Design review: a minibinder against a BppU N-terminal domain-containing protein

The target is a bacterial BppU N-terminal domain-containing protein, and the sequence used may be only one domain of it. The binder is an 86-residue minibinder. Residues are numbered along each chain as shown.

Target sequence: MSDLKRMRGDTYADEFIIKSPVTGQPINITGYSFKLTVDTNKDPVDDTTNVYSLNGVIVDAANGRVEFSPSDVQADQIGKFYYDVQMLDGSGRKRTIVKAKYEFTQDITKT

Starting binder, the first incumbent: QLEEDGRVFVFPSSSTKVRDGDKYYPIERIELDPDDDDDDNTYSGKATITLVDGTTVTRTGNVFLEYDKKTDRVFLLLIEPVPKPQ

Computed backbone of the complex, before any changes:
Amino acid sequence: MSDLKRMRGDTYADEFIIKSPVTGQPINITGYSFKLTVDTNKDPVDDTTNVYSLNGVIVDAANGRVEFSPSDVQADQIGKFYYDVQMLDGSGRKRTIVKAKYEFTQDITKT
Amino acid sequence: QLEEDGRVFVFPSSSTKVRDGDKYYPIERIELDPDDDDDDNTYSGKATITLVDGTTVTRTGNVFLEYDKKTDRVFLLLIEPVPKPQ
Repeated sequence: MSDLKRMRGDTYADEFIIKSPVTGQPINITGYSFKLTVDTNKDPVDDTTNVYSLNGVIVDAANGRVEFSPSDVQADQIGKFYYDVQMLDGSGRKRTIVKAKYEFTQDITKT
Repeated sequence: QLEEDGRVFVFPSSSTKVRDGDKYYPIERIELDPDDDDDDNTYSGKATITLVDGTTVTRTGNVFLEYDKKTDRVFLLLIEPVPKPQ
């Protein structure tokens, strides 16, 4: 259920909760950072097909909550894309923790 | 010790531990739903985790799994998208 979907031009945040699968509880993500990248290709070899990339905002570190808020320019897409989320933990280890599809559907209101 | 129908990971050594936040648990088995996309370390659907003491938990969502054979440690995360309310 990691696939994302958004109406073209909508700017609400994509929000994730980082949890322990053993306890089912959120984990403390203080000192972590996150980056979400959208690309037309599932396995791009470089950044030339990136649609956008943006840093996550940790909105509640103690409860594992991170948000990704695209601008209206970034969200100005139609079609089926792919995204990943890279997490940098407090020890500096980078991991791609999510990779899935991102669909942007056609809006009716254009402005 | 990986077995791949239904993505079952079996850890026969009693010294293998899963890191979960800042705690470590001796882990026996992780069972994940089959995934039609073989992406590095990411799995969606149901995950069943069995600890050495017999404790079994089941989670649904996106699971990240990484085994580090140098340290004999498993790293797990559950990543949940928050639904848009309106």

The site combines target strands (Glu15 to Lys19, Arg93 to Lys99) with loops, notably Ser20 to Gly24. In the starting model, the backbone of binder Leu78, Glu80 and Val82 hydrogen-bonds with target Lys19, Ile17 and Glu15. Binder Ile79 lies against target Phe16, Ile18, Ile97 and Val98, while binder Phe64 covers target Arg95, Thr96 and Ile97. Binder Glu66 forms salt bridges with target Arg93 and Arg95, and binder Arg59 reaches the backbone of the Pro21 to Thr23 loop. All structures and binding effects here are computed estimates, and only experiments could confirm them.

Trial 1. The mutations are threonine 42 to leucine, arginine 59 to glycine, phenylalanine 64 to glutamate and glutamate 66 to tyrosine. Predicted affinity decreases sharply, and the incumbent stays. The old side chains touch target Ile97 (Thr42), hydrogen-bond to the backbone of target Pro21, Val22 and Thr23 (Arg59), cover Arg95 to Ile97 (Phe64) and pair with Arg93 and Arg95 (Glu66). The model finds no reliable placement for the variant, so its new contacts cannot be read. One likely contributor is glycine 59, which has no side chain to make those hydrogen bonds, but the four changes cannot be separated.

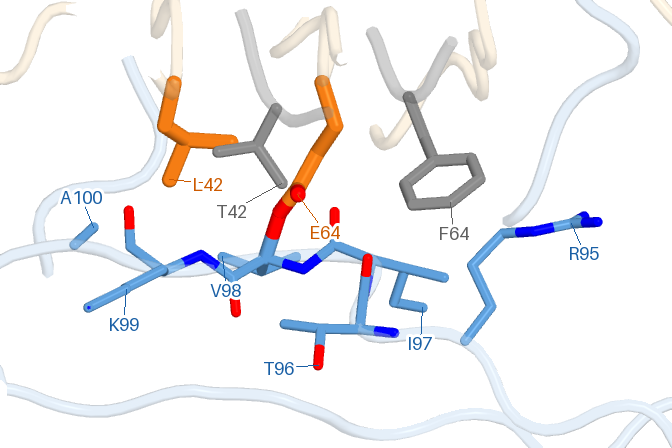
Close-up of phenylalanine 64 to glutamate and threonine 42 to leucine, with the old side chain gray, the new one orange and the target's residues, including Arg95, Ile97 and Val98, blue. These views use one predicted model apiece and draw its polar contacts as dashes; the discussion ignores those that don't recur across predictions.

Trial 2. Aspartate 39 becomes valine, phenylalanine 64 tyrosine, isoleucine 79 leucine and lysine 84 glutamate. Against the incumbent, which is kept, predicted binding is reduced. Tyr64 and Leu79 keep the target contacts of the residues they replace, and Val39 still touches target Lys99. Glu84 nearly loses target Tyr12, and the unmutated binder Asp37 lets go of target Lys42. Losing the negative charge of Asp39 near Lys99 may contribute, though the mutations were made together.

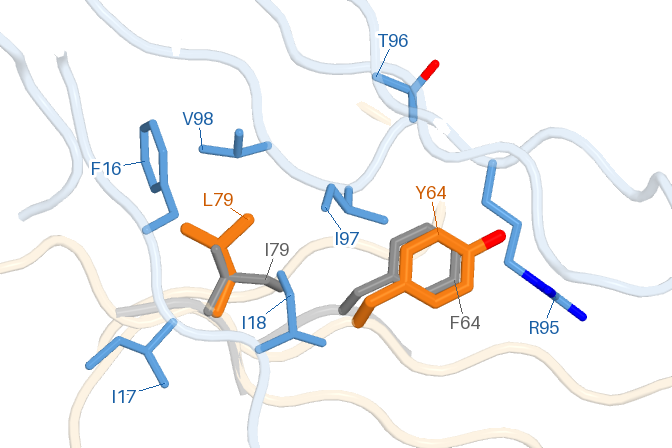
Close-up of isoleucine 79 to leucine and phenylalanine 64 to tyrosine, with target Phe16, Ile18, Arg95, Ile97 and Val98 among the residues drawn.

Trial 3. With isoleucine 79 to lysine, valine 82 to asparagine and lysine 84 to tyrosine, the modelled interface deteriorates badly; the incumbent is unchanged. Ile79 sits among target Phe16, Ile18, Ile97 and Val98, Val82 lies against Glu15 and Ile17, and Lys84 rests on Tyr12. The variant's pose is too uncertain to show what replaces these contacts. A charged lysine is probably a poor match for the nonpolar surroundings of position 79, though the other two mutations may share the blame.

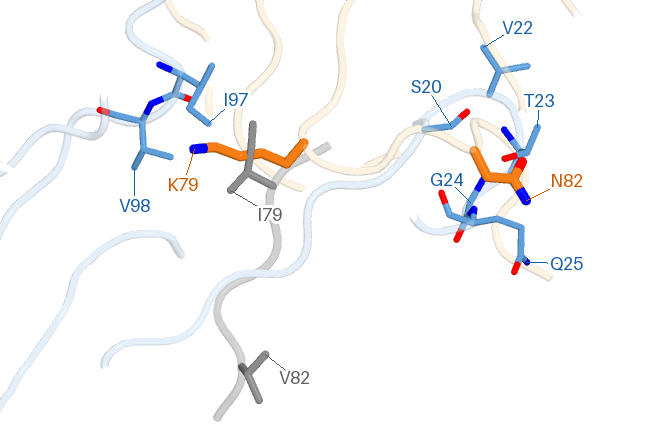
Close-up of isoleucine 79 to lysine and valine 82 to asparagine, laid onto the earlier design's pose, with target Val22, Ile97 and Val98 among the residues drawn.

Trial 4. Three tyrosines go into one strand, replacing phenylalanine 75, leucine 77 and leucine 78. Predicted affinity decreases, leaving the incumbent in place. Tyr75 keeps target Arg95 but exchanges Met87 for Arg93. Tyr77 keeps Met87, gives up Ile18 and reaches Ile27 and Arg95. Tyr78 retains its predecessor's contacts with Lys19 and Pro21. The added polarity at position 77 may suit this largely nonpolar patch less well than leucine, but the trial does not isolate it.

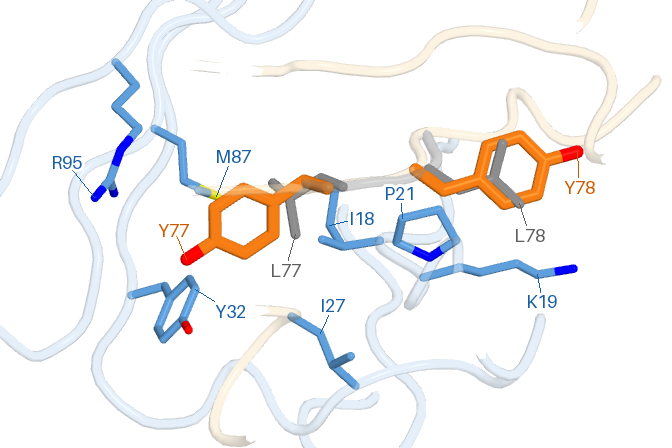
Close-up of leucine 77 to tyrosine and leucine 78 to tyrosine, with target Ile18, Lys19, Pro21, Ile27 and Met87 among the residues drawn.

Trial 5. Aspartate 40 changes to glutamate, asparagine 62 to arginine, phenylalanine 75 to tryptophan and isoleucine 79 to arginine. Predicted binding is greatly reduced, and the incumbent stands. Asp40 has only a marginal contact with target Thr96. Asn62 matters more, hydrogen-bonding to Ser2 and to the backbone of Ile97, while Phe75 covers Met87 and Arg95. No dependable pose emerges for the variant. Arginine 79 would place a positive charge in the nonpolar pocket held by isoleucine, a plausible but unisolated cause.

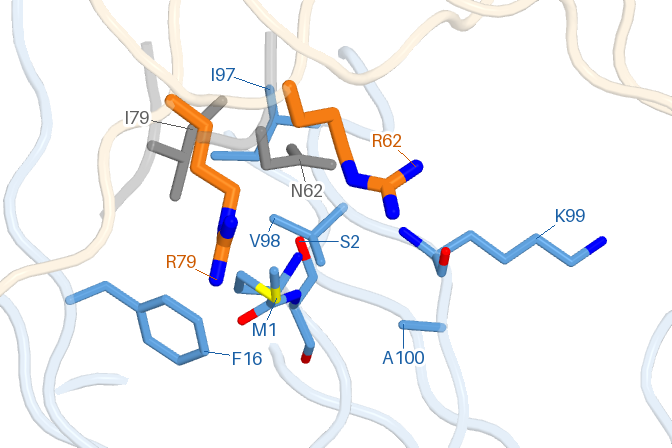
Close-up of isoleucine 79 to arginine and asparagine 62 to arginine, laid onto the earlier design's pose, with target Ser2, Phe16, Ile97 and Val98 among the residues drawn.

Trial 6. This set is aspartate 37 to glutamate, phenylalanine 64 to leucine, glutamate 66 to aspartate and leucine 77 to glycine. The modelled interface deteriorates by a wide margin, so nothing is carried forward. Asp37 and Glu66 keep their negative charge in the new residues, which would face target Lys42 and the Arg93/Arg95 pair. Leu77, however, covers target Ile18 and Met87, and glycine has no side chain with which to do so. That may be part of the loss; the uncertain pose prevents a closer reading.

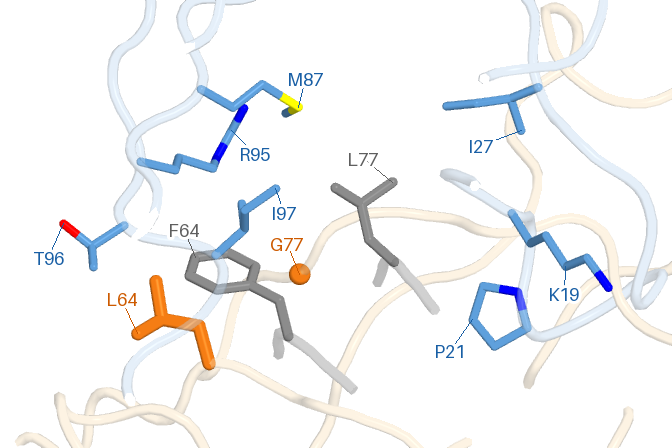
Close-up of phenylalanine 64 to leucine and leucine 77 to glycine, laid onto the earlier design's pose, with target Met87, Arg95 and Ile97 among the residues drawn.

Trial 7. Leucines 76 and 77 both become isoleucine, and proline 81 becomes threonine. Predicted binding is essentially unchanged, and the incumbent is retained. Ile76 still meets target Pro21, Thr81 still meets Phe16, and Ile77 keeps Ile18 and Met87 while adding Ile97. Elsewhere, binder Arg19 gains a salt bridge with target Asp89 as Asp37 loses Lys42. Leucine and isoleucine are similar in size and equally nonpolar, which probably explains the tolerance at 76 and 77.

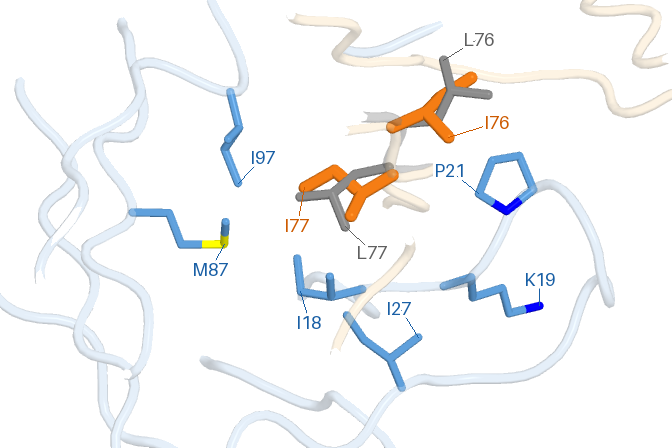
Close-up of leucine 77 to isoleucine and leucine 76 to isoleucine, with target Ile18, Pro21, Met87 and Ile97 among the residues drawn.

Trial 8. Phenylalanine 64 and glutamate 66 are both changed to leucine, and isoleucine 79 to methionine. There is a large drop in predicted affinity, and the incumbent remains. All three positions face the target's Arg93 to Val98 stretch, and Ile79 also touches Phe16 and Ile18. The new contacts cannot be trusted. Leucine 66 removes the negative charge opposite Arg93 and Arg95, a reasonable suspect, although the changes at 64 and 79 could matter as much.

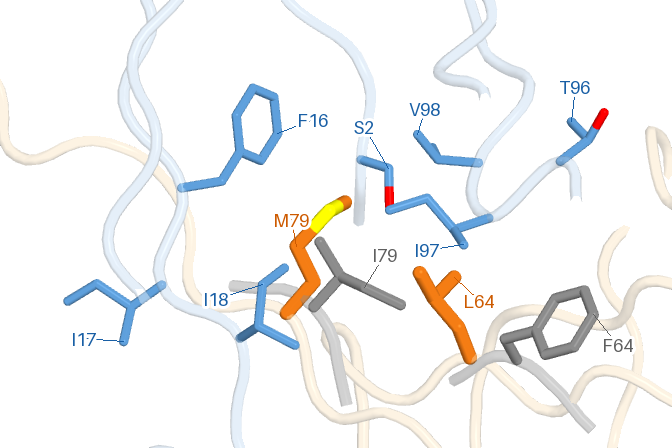
Close-up of isoleucine 79 to methionine and phenylalanine 64 to leucine, with target Phe16, Ile18, Ile97 and Val98 among the residues drawn.

Trial 9. Isoleucine 49 to arginine, arginine 59 to histidine, phenylalanine 64 to asparagine and leucine 78 to methionine are tested together. Predicted binding falls far below that of the incumbent, which is kept. Ile49 and Leu78 both touch target Pro21, Arg59 holds the neighboring loop, and Phe64 covers Arg95 to Ile97. The model cannot settle the variant on the site. Small, polar asparagine is unlikely to replace phenylalanine's broad nonpolar contact, but four simultaneous changes leave the cause open.

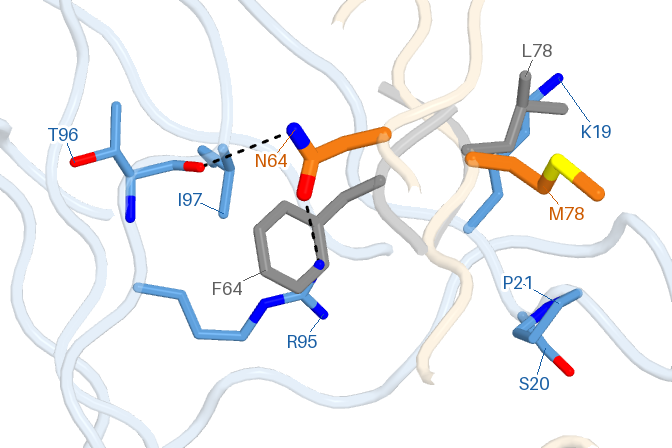
Close-up of leucine 78 to methionine and phenylalanine 64 to asparagine, with target Lys19, Pro21, Arg95 and Ile97 among the residues drawn.

Trial 10. Aspartate 20 changes to threonine, threonine 42 to asparagine and phenylalanine 75 to tyrosine. Predicted affinity increases, and all three mutations enter the new incumbent. Thr20 keeps contact with target Ser20 but loses its hydrogen bond and Val22. Asn42 moves from Ile97 to Val98, and Tyr75 keeps Arg95 without Met87. The unmutated binder Tyr25 gains Thr23. These modest exchanges do not clearly explain the improvement, and no single mutation can claim it.

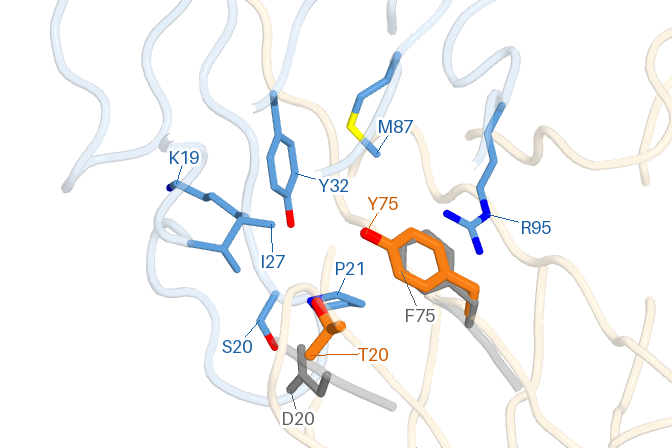
Close-up of aspartate 20 to threonine and phenylalanine 75 to tyrosine, with target Ser20, Pro21, Met87 and Arg95 among the residues drawn.

Trial 11. Aspartate 22 to glutamate, arginine 59 to tyrosine and phenylalanine 64 to methionine are made on the new incumbent. Predicted binding is much reduced, and that incumbent stays. Position 22 has no lasting target contact beforehand, whereas Arg59 hydrogen-bonds to the backbone of target Pro21, Val22 and Thr23, and Phe64 covers Arg95 to Ile97. The variant lacks a trustworthy pose. Uncharged tyrosine may not reproduce arginine's several hydrogen bonds, though the change at 64 is an equally open explanation.

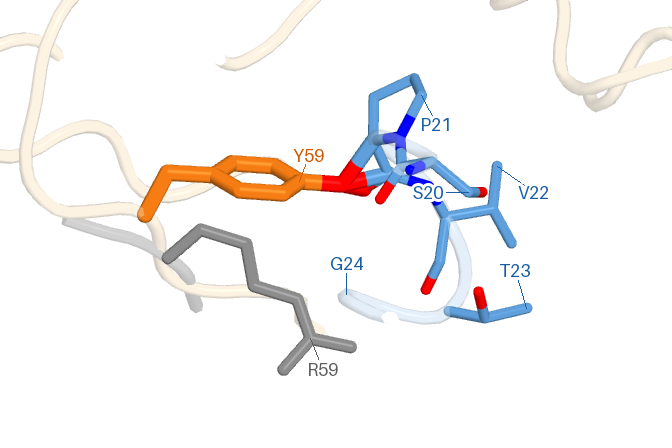
Close-up of arginine 59 to tyrosine, with target Ser20, Pro21, Val22, Thr23 and Gly24 drawn.

Trial 12. Here aspartate 38 becomes leucine, glutamate 80 aspartate and lysine 84 glutamate. The predicted effect is about neutral, and the incumbent is not replaced. Leu38 removes a negative charge near target Asp43 but finds only faint contact with Lys42 and Lys99. Asp80 preserves the salt bridge to Lys19 and the backbone hydrogen bond with Ile17; Glu84 still rests on Tyr12. Retaining the charge at position 80 probably helps explain why little changes.

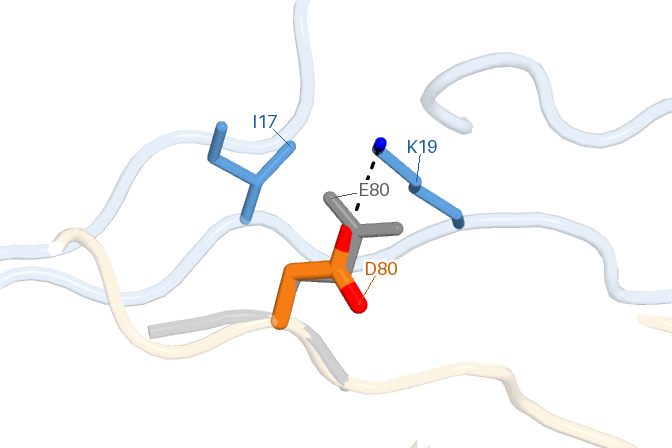
Close-up of glutamate 80 to aspartate, with target Ile17 and Lys19 drawn.

Trial 13. Arginine 19 is replaced by histidine, and leucine 51 and valine 57 by tryptophan. The modelled interface deteriorates, so the incumbent holds. His19 loses the salt bridge with target Asp89. Trp51 gains Val22, and Trp57 gains Pro21 and Thr23, but Tyr25 loses Thr23, Ile49 loses Pro21 and Arg59 loses its hydrogen bond to the Val22 backbone. The bulky tryptophans may disturb neighboring contacts around this loop, though the histidine change is not separated from them.

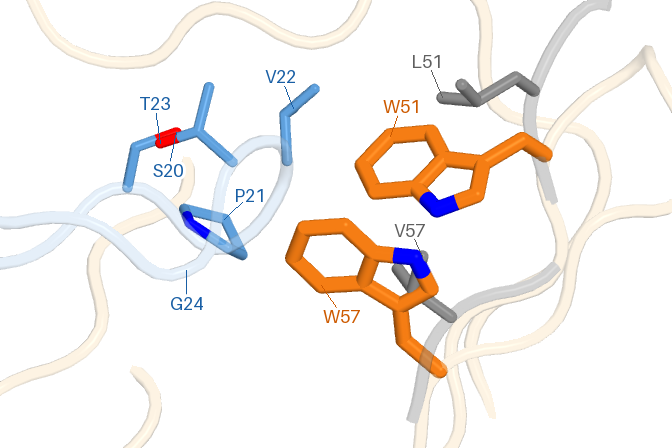
Close-up of valine 57 to tryptophan and leucine 51 to tryptophan, with target Pro21, Val22 and Thr23 among the residues drawn.

Trial 14. The mutations are serine 14 to lysine, aspartate 38 to tyrosine, arginine 73 to glutamate and lysine 84 to proline. Predicted binding is improved, and all four are carried forward. Positions 14 and 73 have no lasting target contact before or after, and Tyr38 simply leaves the neighborhood of target Asp43. Pro84 stays on Tyr12, where binder Pro85 joins it. Asn42 also gains a hydrogen bond to the backbone of Val98, and Val57 gains Val22. Two nonpolar prolines against aromatic Tyr12 may help, but the gain belongs to the set.

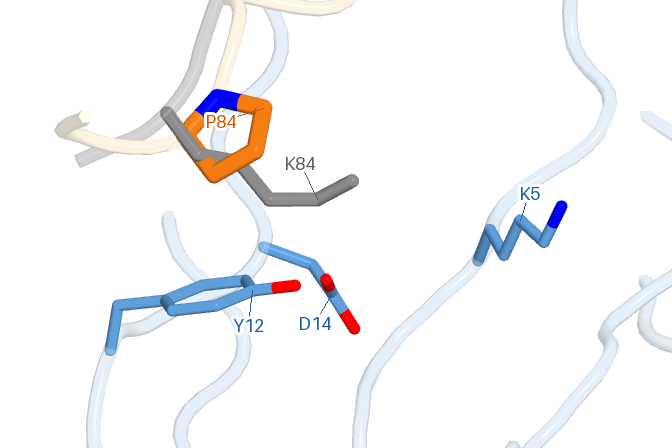
Close-up of lysine 84 to proline, with target Lys5, Tyr12 and Asp14 drawn.

Trial 15. Glutamate 3 to arginine, isoleucine 27 to proline and threonine 71 to lysine come next. Predicted affinity decreases relative to the incumbent, which remains in place. Position 3 is away from the target throughout. Pro27 loses a slight contact with target Val22, and Ile49 and Val57 also withdraw from Val22. Lys71 brings a positive charge near target Arg93, where repulsion may contribute, but proline 27 is not ruled out.

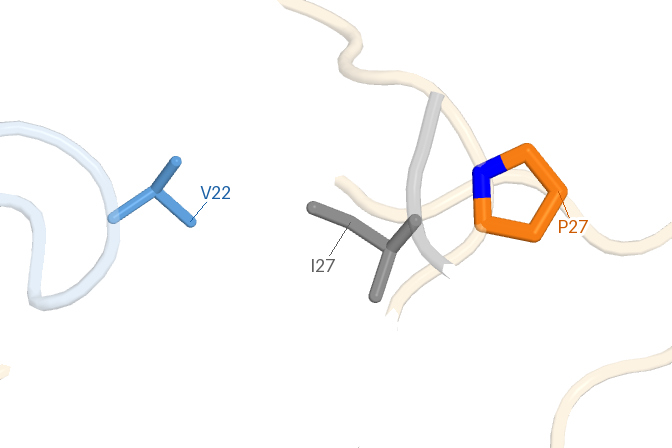
Close-up of isoleucine 27 to proline, with target Val22 drawn.

Trial 16. Glutamate 3 to arginine appears again, now with lysine 23 to alanine and glutamate 28 to asparagine. Predicted binding is unchanged for practical purposes, and the incumbent stays. None of the three positions has a lasting target contact before or after, which fits the small effect. Binder Tyr25 gains a hydrogen bond to target Ser20, without a noticeable benefit.

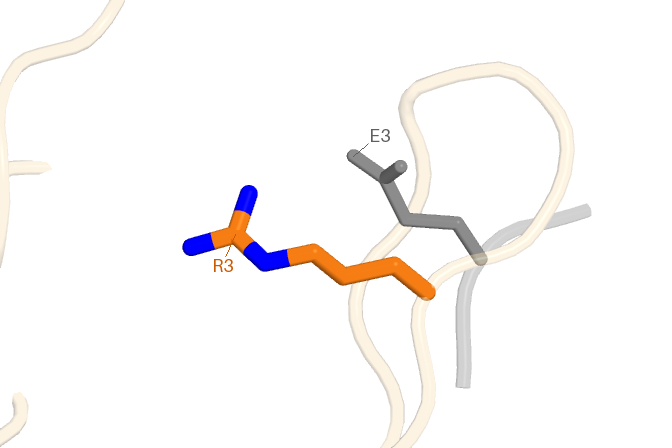
Close-up of glutamate 3 to arginine, with no target residue close enough to be drawn.

Trial 17. Aspartate 39 becomes threonine, tyrosine 75 serine and valine 82 alanine. Predicted affinity decreases heavily, and the incumbent is kept. Thr39 loses salt bridges with target Lys42 and Lys99, Ser75 loses Met87 and Arg95, and Glu66 no longer pairs with Arg93. Ala82, by contrast, keeps its predecessor's contacts with Glu15 and Ile17. The contacts therefore point toward lost charge at 39 and lost aromatic surface at 75, without dividing the effect between them.

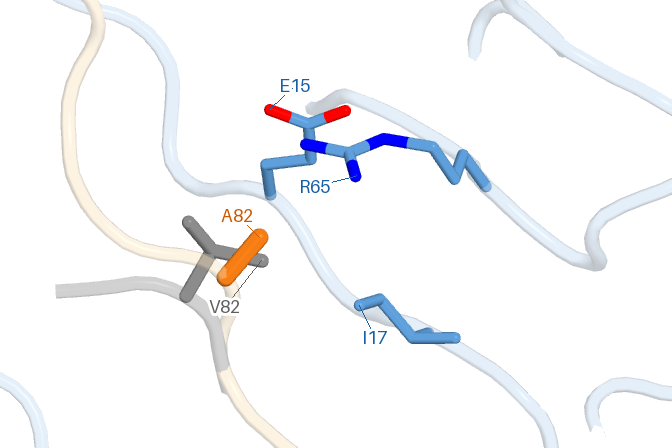
Close-up of valine 82 to alanine, with target Glu15, Ile17 and Arg65 drawn.

Trial 18. Proline 26 to leucine, glutamate 28 to asparagine and leucine 32 to isoleucine leave the modelled interface about as good as before, and the incumbent stays. All three positions lack lasting target contacts in both designs, consistent with the small effect. Binder Thr20 gains a hydrogen bond to target Ser20, but the prediction does not reward it noticeably.

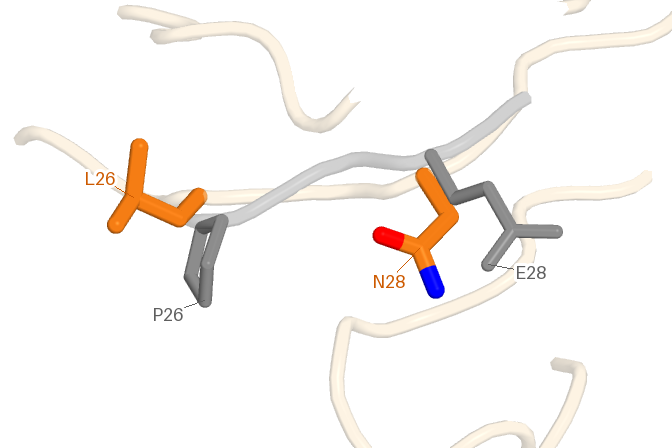
Close-up of proline 26 to leucine and glutamate 28 to asparagine, with no target residue close enough to be drawn.

The overall best is the design from trial 14, which combines the mutations of trials 10 and 14 and has higher predicted affinity than the start.

Final binder sequence: QLEEDGRVFVFPSKSTKVRTGDKYYPIERIELDPDDDYDDNNYSGKATITLVDGTTVTRTGNVFLEYDKKTDEVYLLLIEPVPPPQ

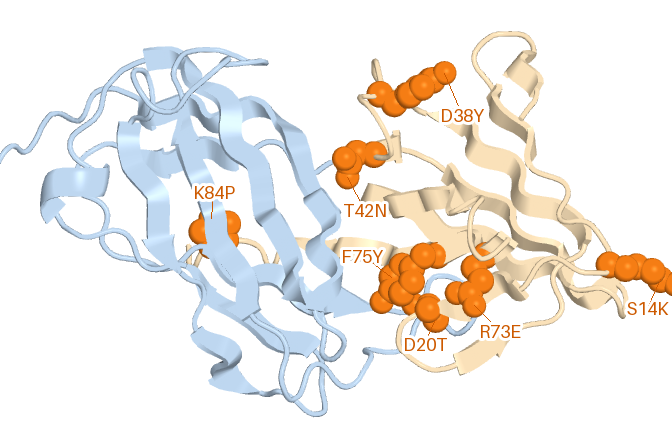
The whole final complex, with the target pale blue, the binder pale orange and the side chains that differ from the start shown as orange spheres.

What this target wants, as far as the predictions go, is a nonpolar core framed by well-placed charge. Position 79 favors isoleucine against target Phe16, Ile18, Ile97 and Val98: sets containing leucine, methionine, lysine or arginine there all do worse. Position 64 favors phenylalanine, since every set replacing it loses ground. Position 77 needs a nonpolar side chain for Ile18 and Met87; isoleucine is tolerated, while the sets with tyrosine or glycine fare worse. Position 75 favors an aromatic residue near Arg95, with tyrosine part of an improved set.

Around that core, the predictions favor keeping arginine at 59 for the Pro21 to Thr23 backbone and glutamate at 66 for Arg93 and Arg95. The evidence is indirect, because every trial that changes either also changes position 64. A negative charge at 39 suits Lys42 and Lys99, and one at 80 suits Lys19, where aspartate also serves. Asparagine at 42 and proline at 84 belong to improved sets but are not proven individually. It seems wise to avoid charge at 79, extra positive charge near Arg93 and bulky tryptophans by the Val22 loop, though each warning comes from combined mutations. Positions 3, 23, 26, 28 and 32 offer freedom but little predicted gain.